User: The target is a bacterial holo-[acyl-carrier-protein] synthase: MGESSNIRVGIDLVRISAIAESLASFGDRFLHRVFTEAEVTYCMSAPMLVSSRLAVRFAAKEATRKALRLDGVGWRDIEVVRQPDGACDIELHGATMAKCGAGRLALSMSHEGDHATAVVIADRNRQ

The starting design is a 94-residue minibinder: EESDEERREELRELREQLKEVFRELIKKSGPKLKRFFVGWLMLLKRGVNMEAFYEEFEENRERLKEAMKGYEEFEELRERLKEVMEELKEVLEQ

Co-folded model of the target and the binder:
């Protein structure tokens, strides 16, 4: 017997140009602080798309924090994982995984113009 | 041998020239255009092999030209980039 009334939503909007500015200013420090190696590898594989790819993932990490009401969680603990069919999911790592468990997270990411958006829906059953 | 070492040194110099071109493009760009150039600079700074860099650049040549189109401040840099990439092609074909 599930209780779907415990649904939470996180939404975030990120300027792609702000991500580009962070890369221009901080380079690898920014990348290491925020993204997993797998995320960097994928995002950097197409130079013309680096900023938008990083921006949607940054938005996804923020949206996840909001949906789960997480404080002080490292950015790298929230990973956007690309599936073989191109769909993206959220994986939680480390202390974040231990704290939140294997709850269901649904992710939608998009960008238009200079804005990247992400929506995360957390299905937090009665725990 | 010596010709291999000379080729590697030429490639190192071309990488540094490319880094400088993309740094100048980023400096002259507004926020939106900056996002198109920063990825190339980061690729060069992370040490991608220059053959892979060349192939990726050529695949995107027209998109980069379109992004710079109509901006007088980029005319000199566009020509510098063209010249460096032509020299890179010659070195890679040695």
């Amino acid at each position: 017997m599930g209780e779907s009334s415990n649904i939470r939503v996180g939404i975030d909007l990120v300027r792609i140009s702000a991500i580009a500015e962070s890369l221009a200013s901080f380079g690898d420090r920014f990348l290491h602080r925020v993204f997993t190696e797998a995320e960097v590898t994928y995002c950097m594989s197409a130079p013309m798309l680096v900023s938008s790819r990083l921006a949607v993932r940054f938005a996804a990490k923020e949206a996840t924090r909001k949906a789960l009401r997480l404080d002080g969680v490292g950015w790298r603990d929230i990973e956007v994982v690309r599936q073989p069919d191109g769909a993206c999911d959220i994986e939680l790592h480390g202390a974040t995984m231990a704290k939140c468990g294997a709850g269901r997270l649904a992710l939608s990411m998009s960008h238009e113009g200079d804005h990247a958006t992400a929506v995360v829906i957390a299905d937090r059953n009665r725990q | 041998e010596e010709s291999d070492e000379e080729r590697r040194e030429e490639l190192r110099e071309l990488r540094e020239q490319l880094k400088e071109v993309f740094r100048e493009l980023i400096k002259k760009s507004g926020p939106k255009l900056k996002r198109f150039f920063v990825g190339w600079l980061m690729l060069l700074k992370r040490g991608v092999n220059m053959e892979a860099f060349y192939e990726e650049f050529e695949e995107n040549r027209e998109r980069l030209k379109e992004a710079m189109k109509g901006y007088e401040e980029f005319e000199e840099l566009r020509e510098r980039l063209k010249e460096v990439m032509e020299e890179l092609k010659e070195v890679l074909e040695q």

How does it sit on the target?

Reply: Mostly through its second helix. There, binder K34 forms a salt bridge with target E21, and R46 with target D28 and E37. Binder R35 rests against target I16, hydrogen-bonds to the G113 backbone and pairs with D114. Binder V38 meets target A20, L23 and A24, while M42 meets G27, D28 and M44. Binder F36 and W40, with E56, N60, R63 and L64 from the third helix, gather around target P47 and M48.

All structures and binding effects here are computed and would need experiments to confirm them.

User: Does a candidate with R35→Q and F36→H outperform the starting design?

Reply: No, predicted performance is on par. Q35 stays against target I16 but loses the bonds to G113 and D114, and H36 only grazes target M48, where phenylalanine fitted closely. Those contacts appear dispensable in this pairing. The starting design remains the parent sequence, the best so far, on which each candidate is built.

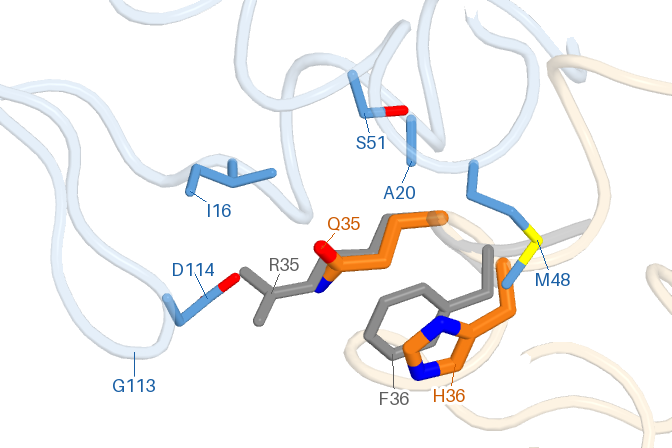
R35→Q and F36→H near target I16, M48, G113 and D114, with old side chains gray, new ones orange and target residues blue. Throughout, dashed lines are the polar contacts of just the one model drawn; some don't hold up in repeat predictions, and the text doesn't count them.

User: I'm worried I26→E with R46→I might wreck binding. Should I be?

Reply: Yes, binding is predicted to worsen sharply, and no reliable pose emerges. Isoleucine cannot reproduce R46's salt bridges to target D28 and E37. Binder I26, in the first helix, only brushed target A24, but a charge there could disturb the binder's own packing. Either mutation could be responsible.

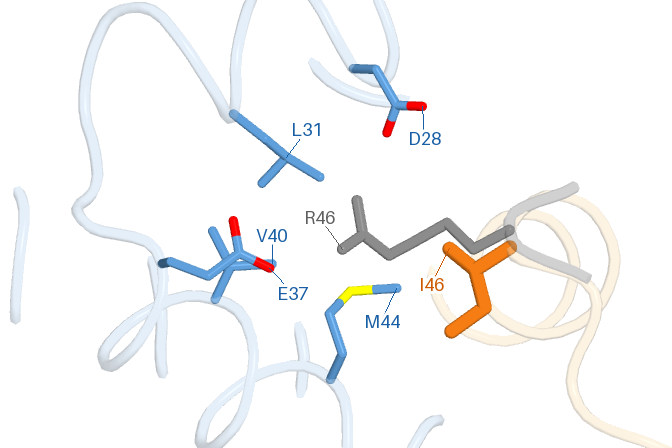
R46→I overlaid on the earlier pose, near target D28, E37 and M44.

User: Evaluate G39→L with M42→F: better binder, worse or equivalent?

Reply: A much worse binder, by prediction, with no dependable placement. Binder G39 lies just off target M44, P47 and V50, where a leucine may not fit. Phenylalanine is also stiffer than the methionine lying along target G27, D28 and M44. Crowding at either site is plausible.

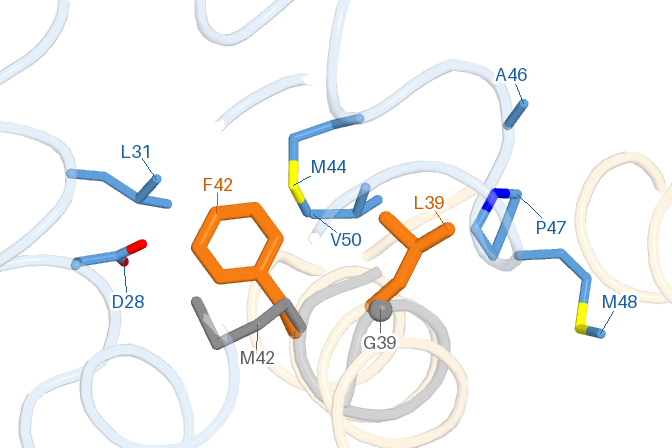
G39→L and M42→F overlaid on the earlier pose, near target D28, M44, P47 and V50.

User: What is the net effect of E56→H?

Reply: A predicted gain in binding. Both side chains lie against target P47, so no new partner explains it. Proline's nonpolar ring may simply prefer a neighbor without a negative charge. This candidate becomes the parent sequence.

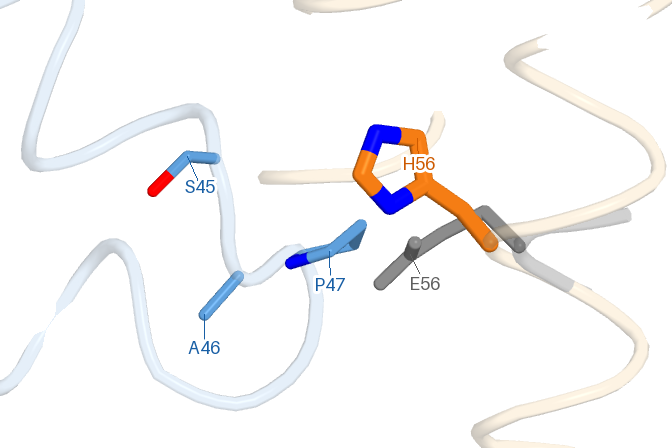
E56→H beside target S45, A46 and P47.

User: Is it correct that R46→M with L64→T outperforms the parent sequence?

Reply: No, it is predicted to underperform badly, and its position on the target is uncertain. Methionine has length but no charge to offer target D28 and E37. Threonine is smaller and more polar than the leucine that covered target M48. Both losses could contribute.

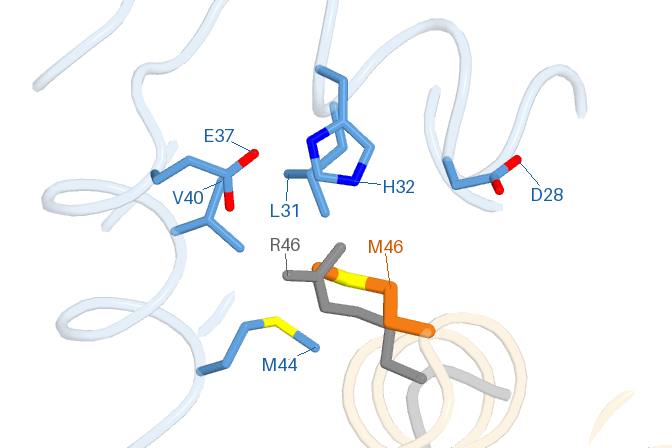
R46→M near target D28, H32 and E37.

User: Should I worry about I26→T with R35→K?

Reply: Yes, predicted binding falls steeply. T26 still skims target A24, and K35 keeps target I16 while losing the hydrogen bond to G113. The glutamine candidate lost that bond without harm, so the contacts don't explain this drop. A polar residue at binder position 26 may unsettle the fold, though that is not tested alone.

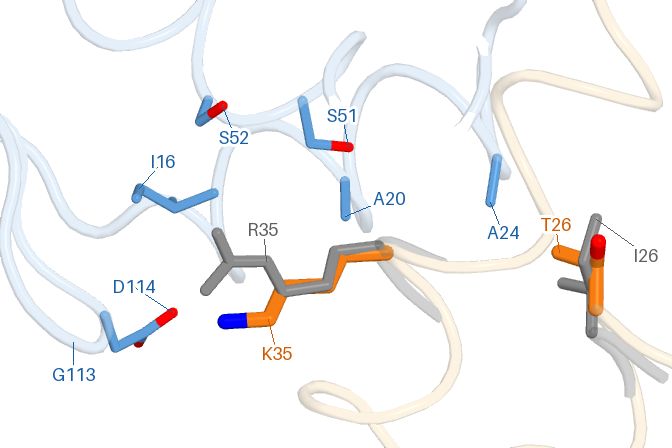
I26→T and R35→K near target I16, A24 and G113.

User: How does R35→L with L64→F rate: better, worse or equivalent?

Reply: Far worse in the prediction, which settles on no trustworthy pose. Leucine at binder position 35 cannot reach out and hydrogen-bond to target G113 as arginine did. At position 64, a rigid ring may fit poorly against target M48 or within the binder. The two effects can't be separated.

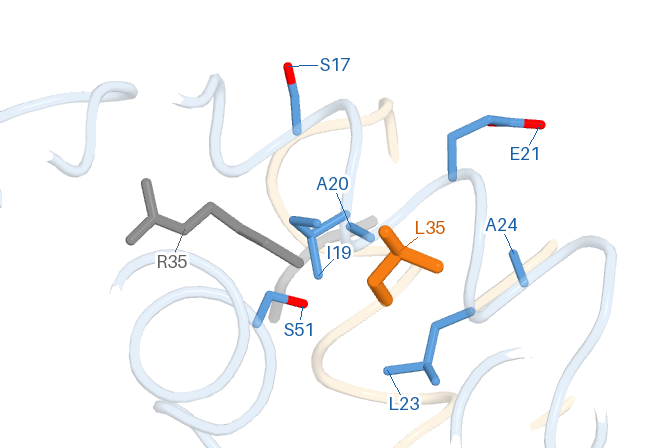
R35→L overlaid on the earlier pose, near target S17, A20 and S51.

User: What happens to binding overall with R35→Y and H56→L?

Reply: A large net loss is predicted. Y35 gives up the bond to target G113 and spreads across I16, S17, A20 and S51, while L56 stays on target P47. Touching more of the target does not ensure a better fit. The tyrosine may crowd that patch, but neither mutation is isolated.

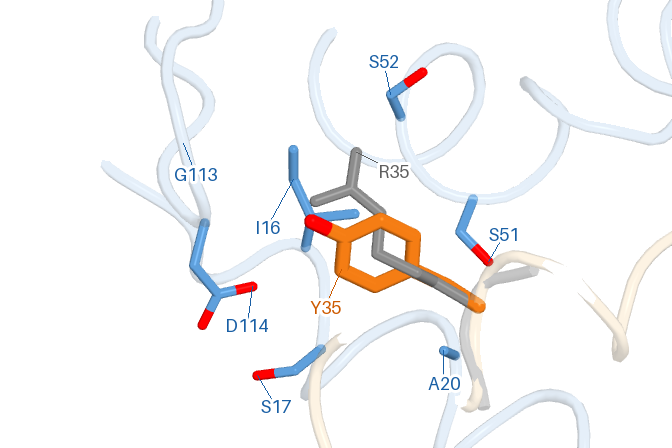
R35→Y among target I16, S17, A20, S51 and G113.

User: Does E51→K with N60→Y beat the parent sequence?

Reply: Yes, it is predicted to outperform it. Binder N60 reached only target M48, whereas Y60 extends over A46, P47 and M48, a largely nonpolar stretch that should suit an aromatic ring. Binder position 51 makes no lasting target contact either way, though its charge reversal could matter indirectly. Elsewhere, binder M42 loses touch with target L23. Both mutations are carried forward.

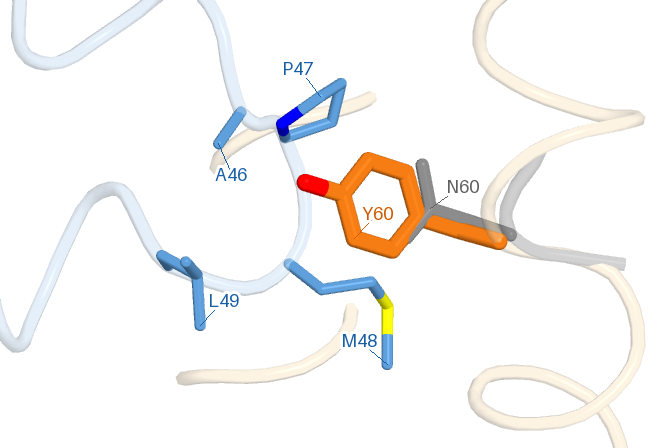
N60→Y beside target A46, P47 and M48.

User: Could R35→Q with F57→Y ruin binding?

Reply: No, the prediction leaves binding about where it was. Q35 again holds target I16 without the G113 hydrogen bond, which suggests that bond is optional. Binder position 57, in the third helix, has no stable contact with the target as either residue. The parent sequence stays.

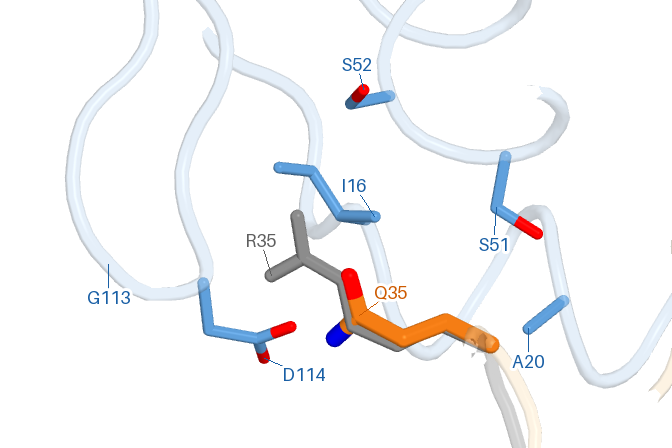
R35→Q near target I16, G113 and D114.

User: Evaluate R46→T on its own.

Reply: A far worse predicted binder. The salt bridges to target D28 and E37 vanish, and the short threonine merely grazes target M44. Binder L43 also comes away from target P47. This single mutation shows how much R46 matters, probably because it offers both reach and positive charge to an acidic patch. Its loss could also account for the earlier isoleucine and methionine results.

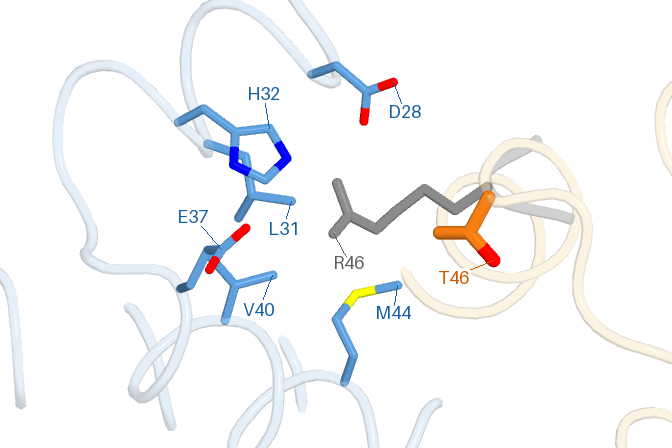
R46→T near target D28, E37 and M44.

User: What is the net effect of R63→I with L64→I?

Reply: A heavy predicted loss. I63 brushes target M48, where arginine lightly touched M48 and L49, and I64 still lies against M48. The larger changes are elsewhere: binder H56 leaves target P47, and Y60 leaves A46 and P47, although binder R35 gains a salt bridge to target D114. Isoleucine branches close to the backbone, so the pair may shift the third helix.

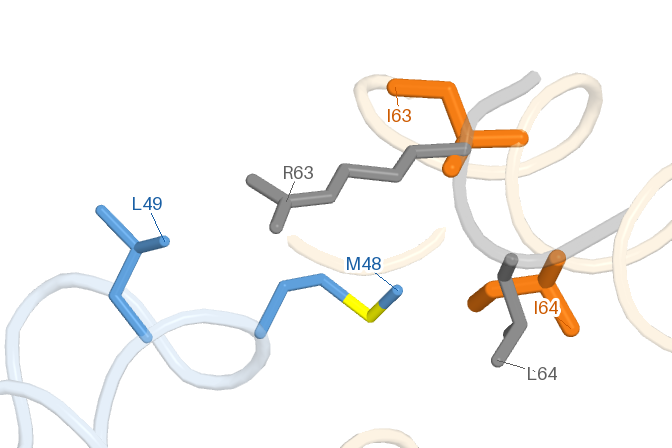
R63→I and L64→I beside target M48 and L49.

User: Is H56→V an improvement on the parent sequence?

Reply: No, the two are predicted to be about level. Valine rests on target P47 as histidine did, though binder L43 loses its contact with that proline. A ring seems unnecessary at position 56, consistent with the earlier gain coming from removal of glutamate's charge. H56 stays.

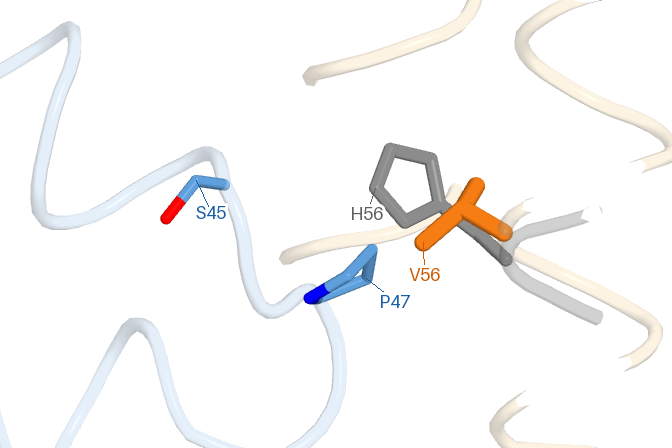
H56→V beside target S45 and P47.

User: Is K34→G a risk to binding?

Reply: Yes, binding is predicted to weaken. Lysine lay against target E21 and formed a salt bridge with it, and glycine does neither. Glycine may also loosen the second helix. New contacts, from binder P31 to target E21, R35 to D114 and M42 to L23, evidently don't compensate.

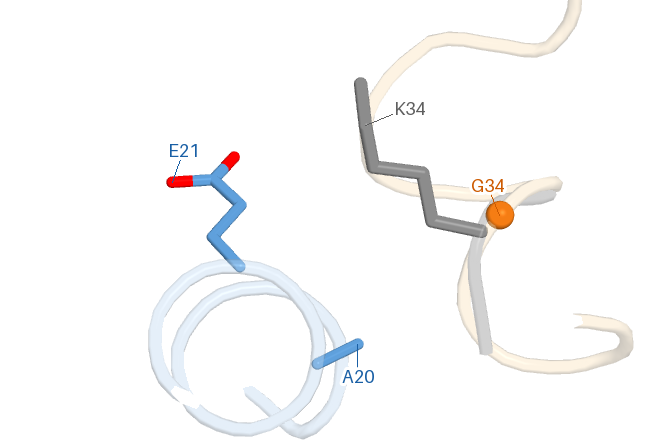
K34→G beside target A20 and E21.

User: Better, worse or equivalent: R7→E with Y60→N?

Reply: Equivalent, as modelled. Binder position 7, in the first helix, has no persistent target contact before or after. N60 keeps target M48 but gives up A46 and P47, while binder M42 regains target L23. This casts doubt on tyrosine as the sole source of the earlier gain, since K51 may have contributed or R7→E may offset a loss here. The parent sequence keeps Y60.

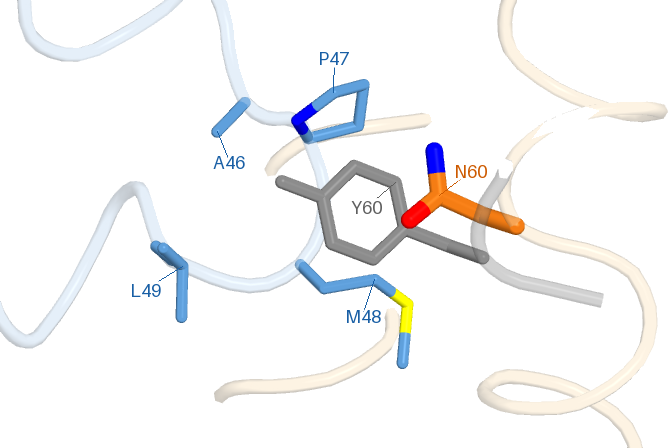
Y60→N beside target A46, P47 and M48.

User: Where does G39→E with W40→I leave binding?

Reply: At a large predicted loss, with no convincing pose. Glutamate puts bulk and charge where binder G39 sat close to target M44, P47 and V50. Isoleucine removes the broad tryptophan ring that covered target P47 and M48. Either could be enough to dislodge the binder.

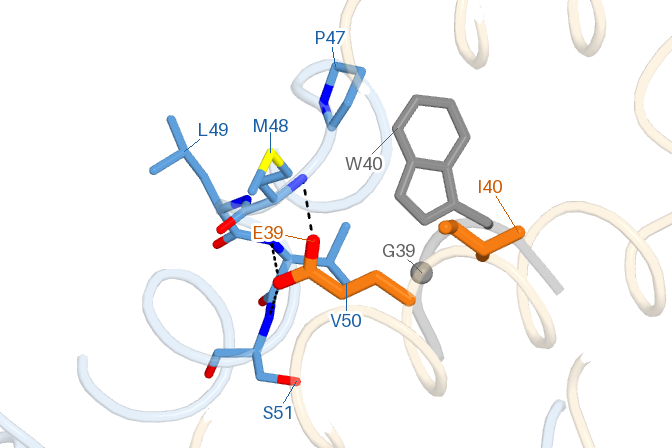
G39→E and W40→I near target P47, M48 and V50.

User: Is it correct that L43→N with H56→M outperforms the parent sequence?

Reply: Correct, according to the prediction. Binder L43 made nonpolar contact with target M44 and P47. N43 lets go of P47, stays against M44 and adds a hydrogen bond to its backbone. M56 keeps target P47 covered with a flexible, uncharged side chain. The hydrogen bond is an appealing explanation, but the mutations arrive together, and both are kept.

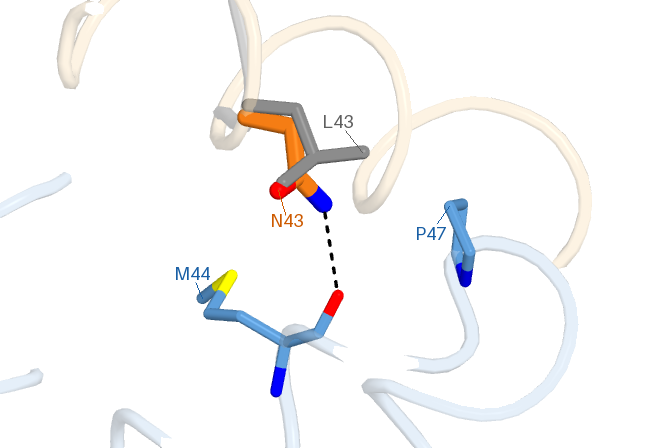
L43→N beside target M44 and P47.

User: Which design is best overall?

Reply: That last candidate, which carries L43→N, E51→K, E56→M and N60→Y relative to the start. It is predicted to bind far better than the starting design, with a confidently modelled interface in which binder R46 pairs with target D28 and hydrogen-bonds to H32.

Its sequence is: EESDEERREELRELREQLKEVFRELIKKSGPKLKRFFVGWLMNLKRGVNMKAFYEMFEEYRERLKEAMKGYEEFEELRERLKEVMEELKEVLEQ

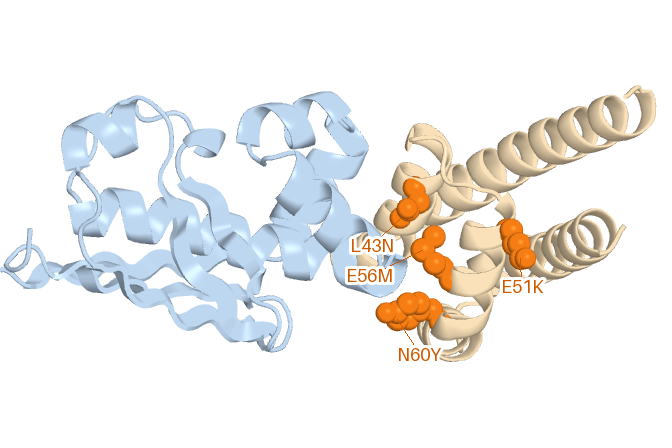
The final complex, with the target pale blue, the binder pale orange and side chains that differ from the start as orange spheres.

User: So what does this target want from a binder?

Reply: The predictions favor long, positively charged side chains facing its acidic residues: arginine at binder position 46 for target D28, and lysine at 34 for target E21. Single mutations support both, with the larger effect at 46.

They also favor uncharged cover over target P47 and M48, supplied by binder F36, W40, M56, Y60 and L64. Histidine at 56 does better than glutamate, and valine about matches histidine, while tyrosine's own contribution at 60 is uncertain. Binder V38 and M42 fill out the surface from target A20 to M44, and N43 offers a hydrogen bond to the M44 backbone, though its benefit is not isolated. At binder position 35, arginine or glutamine appears acceptable against target I16.

Avoid stripping the charged side chains from binder positions 34 and 46. Be wary of enlarging G39, making I26 polar, replacing W40, M42, R63 or L64, or putting lysine, leucine or tyrosine at 35. Each of those comes with a large predicted loss, but only alongside another mutation, so the individual blame remains open.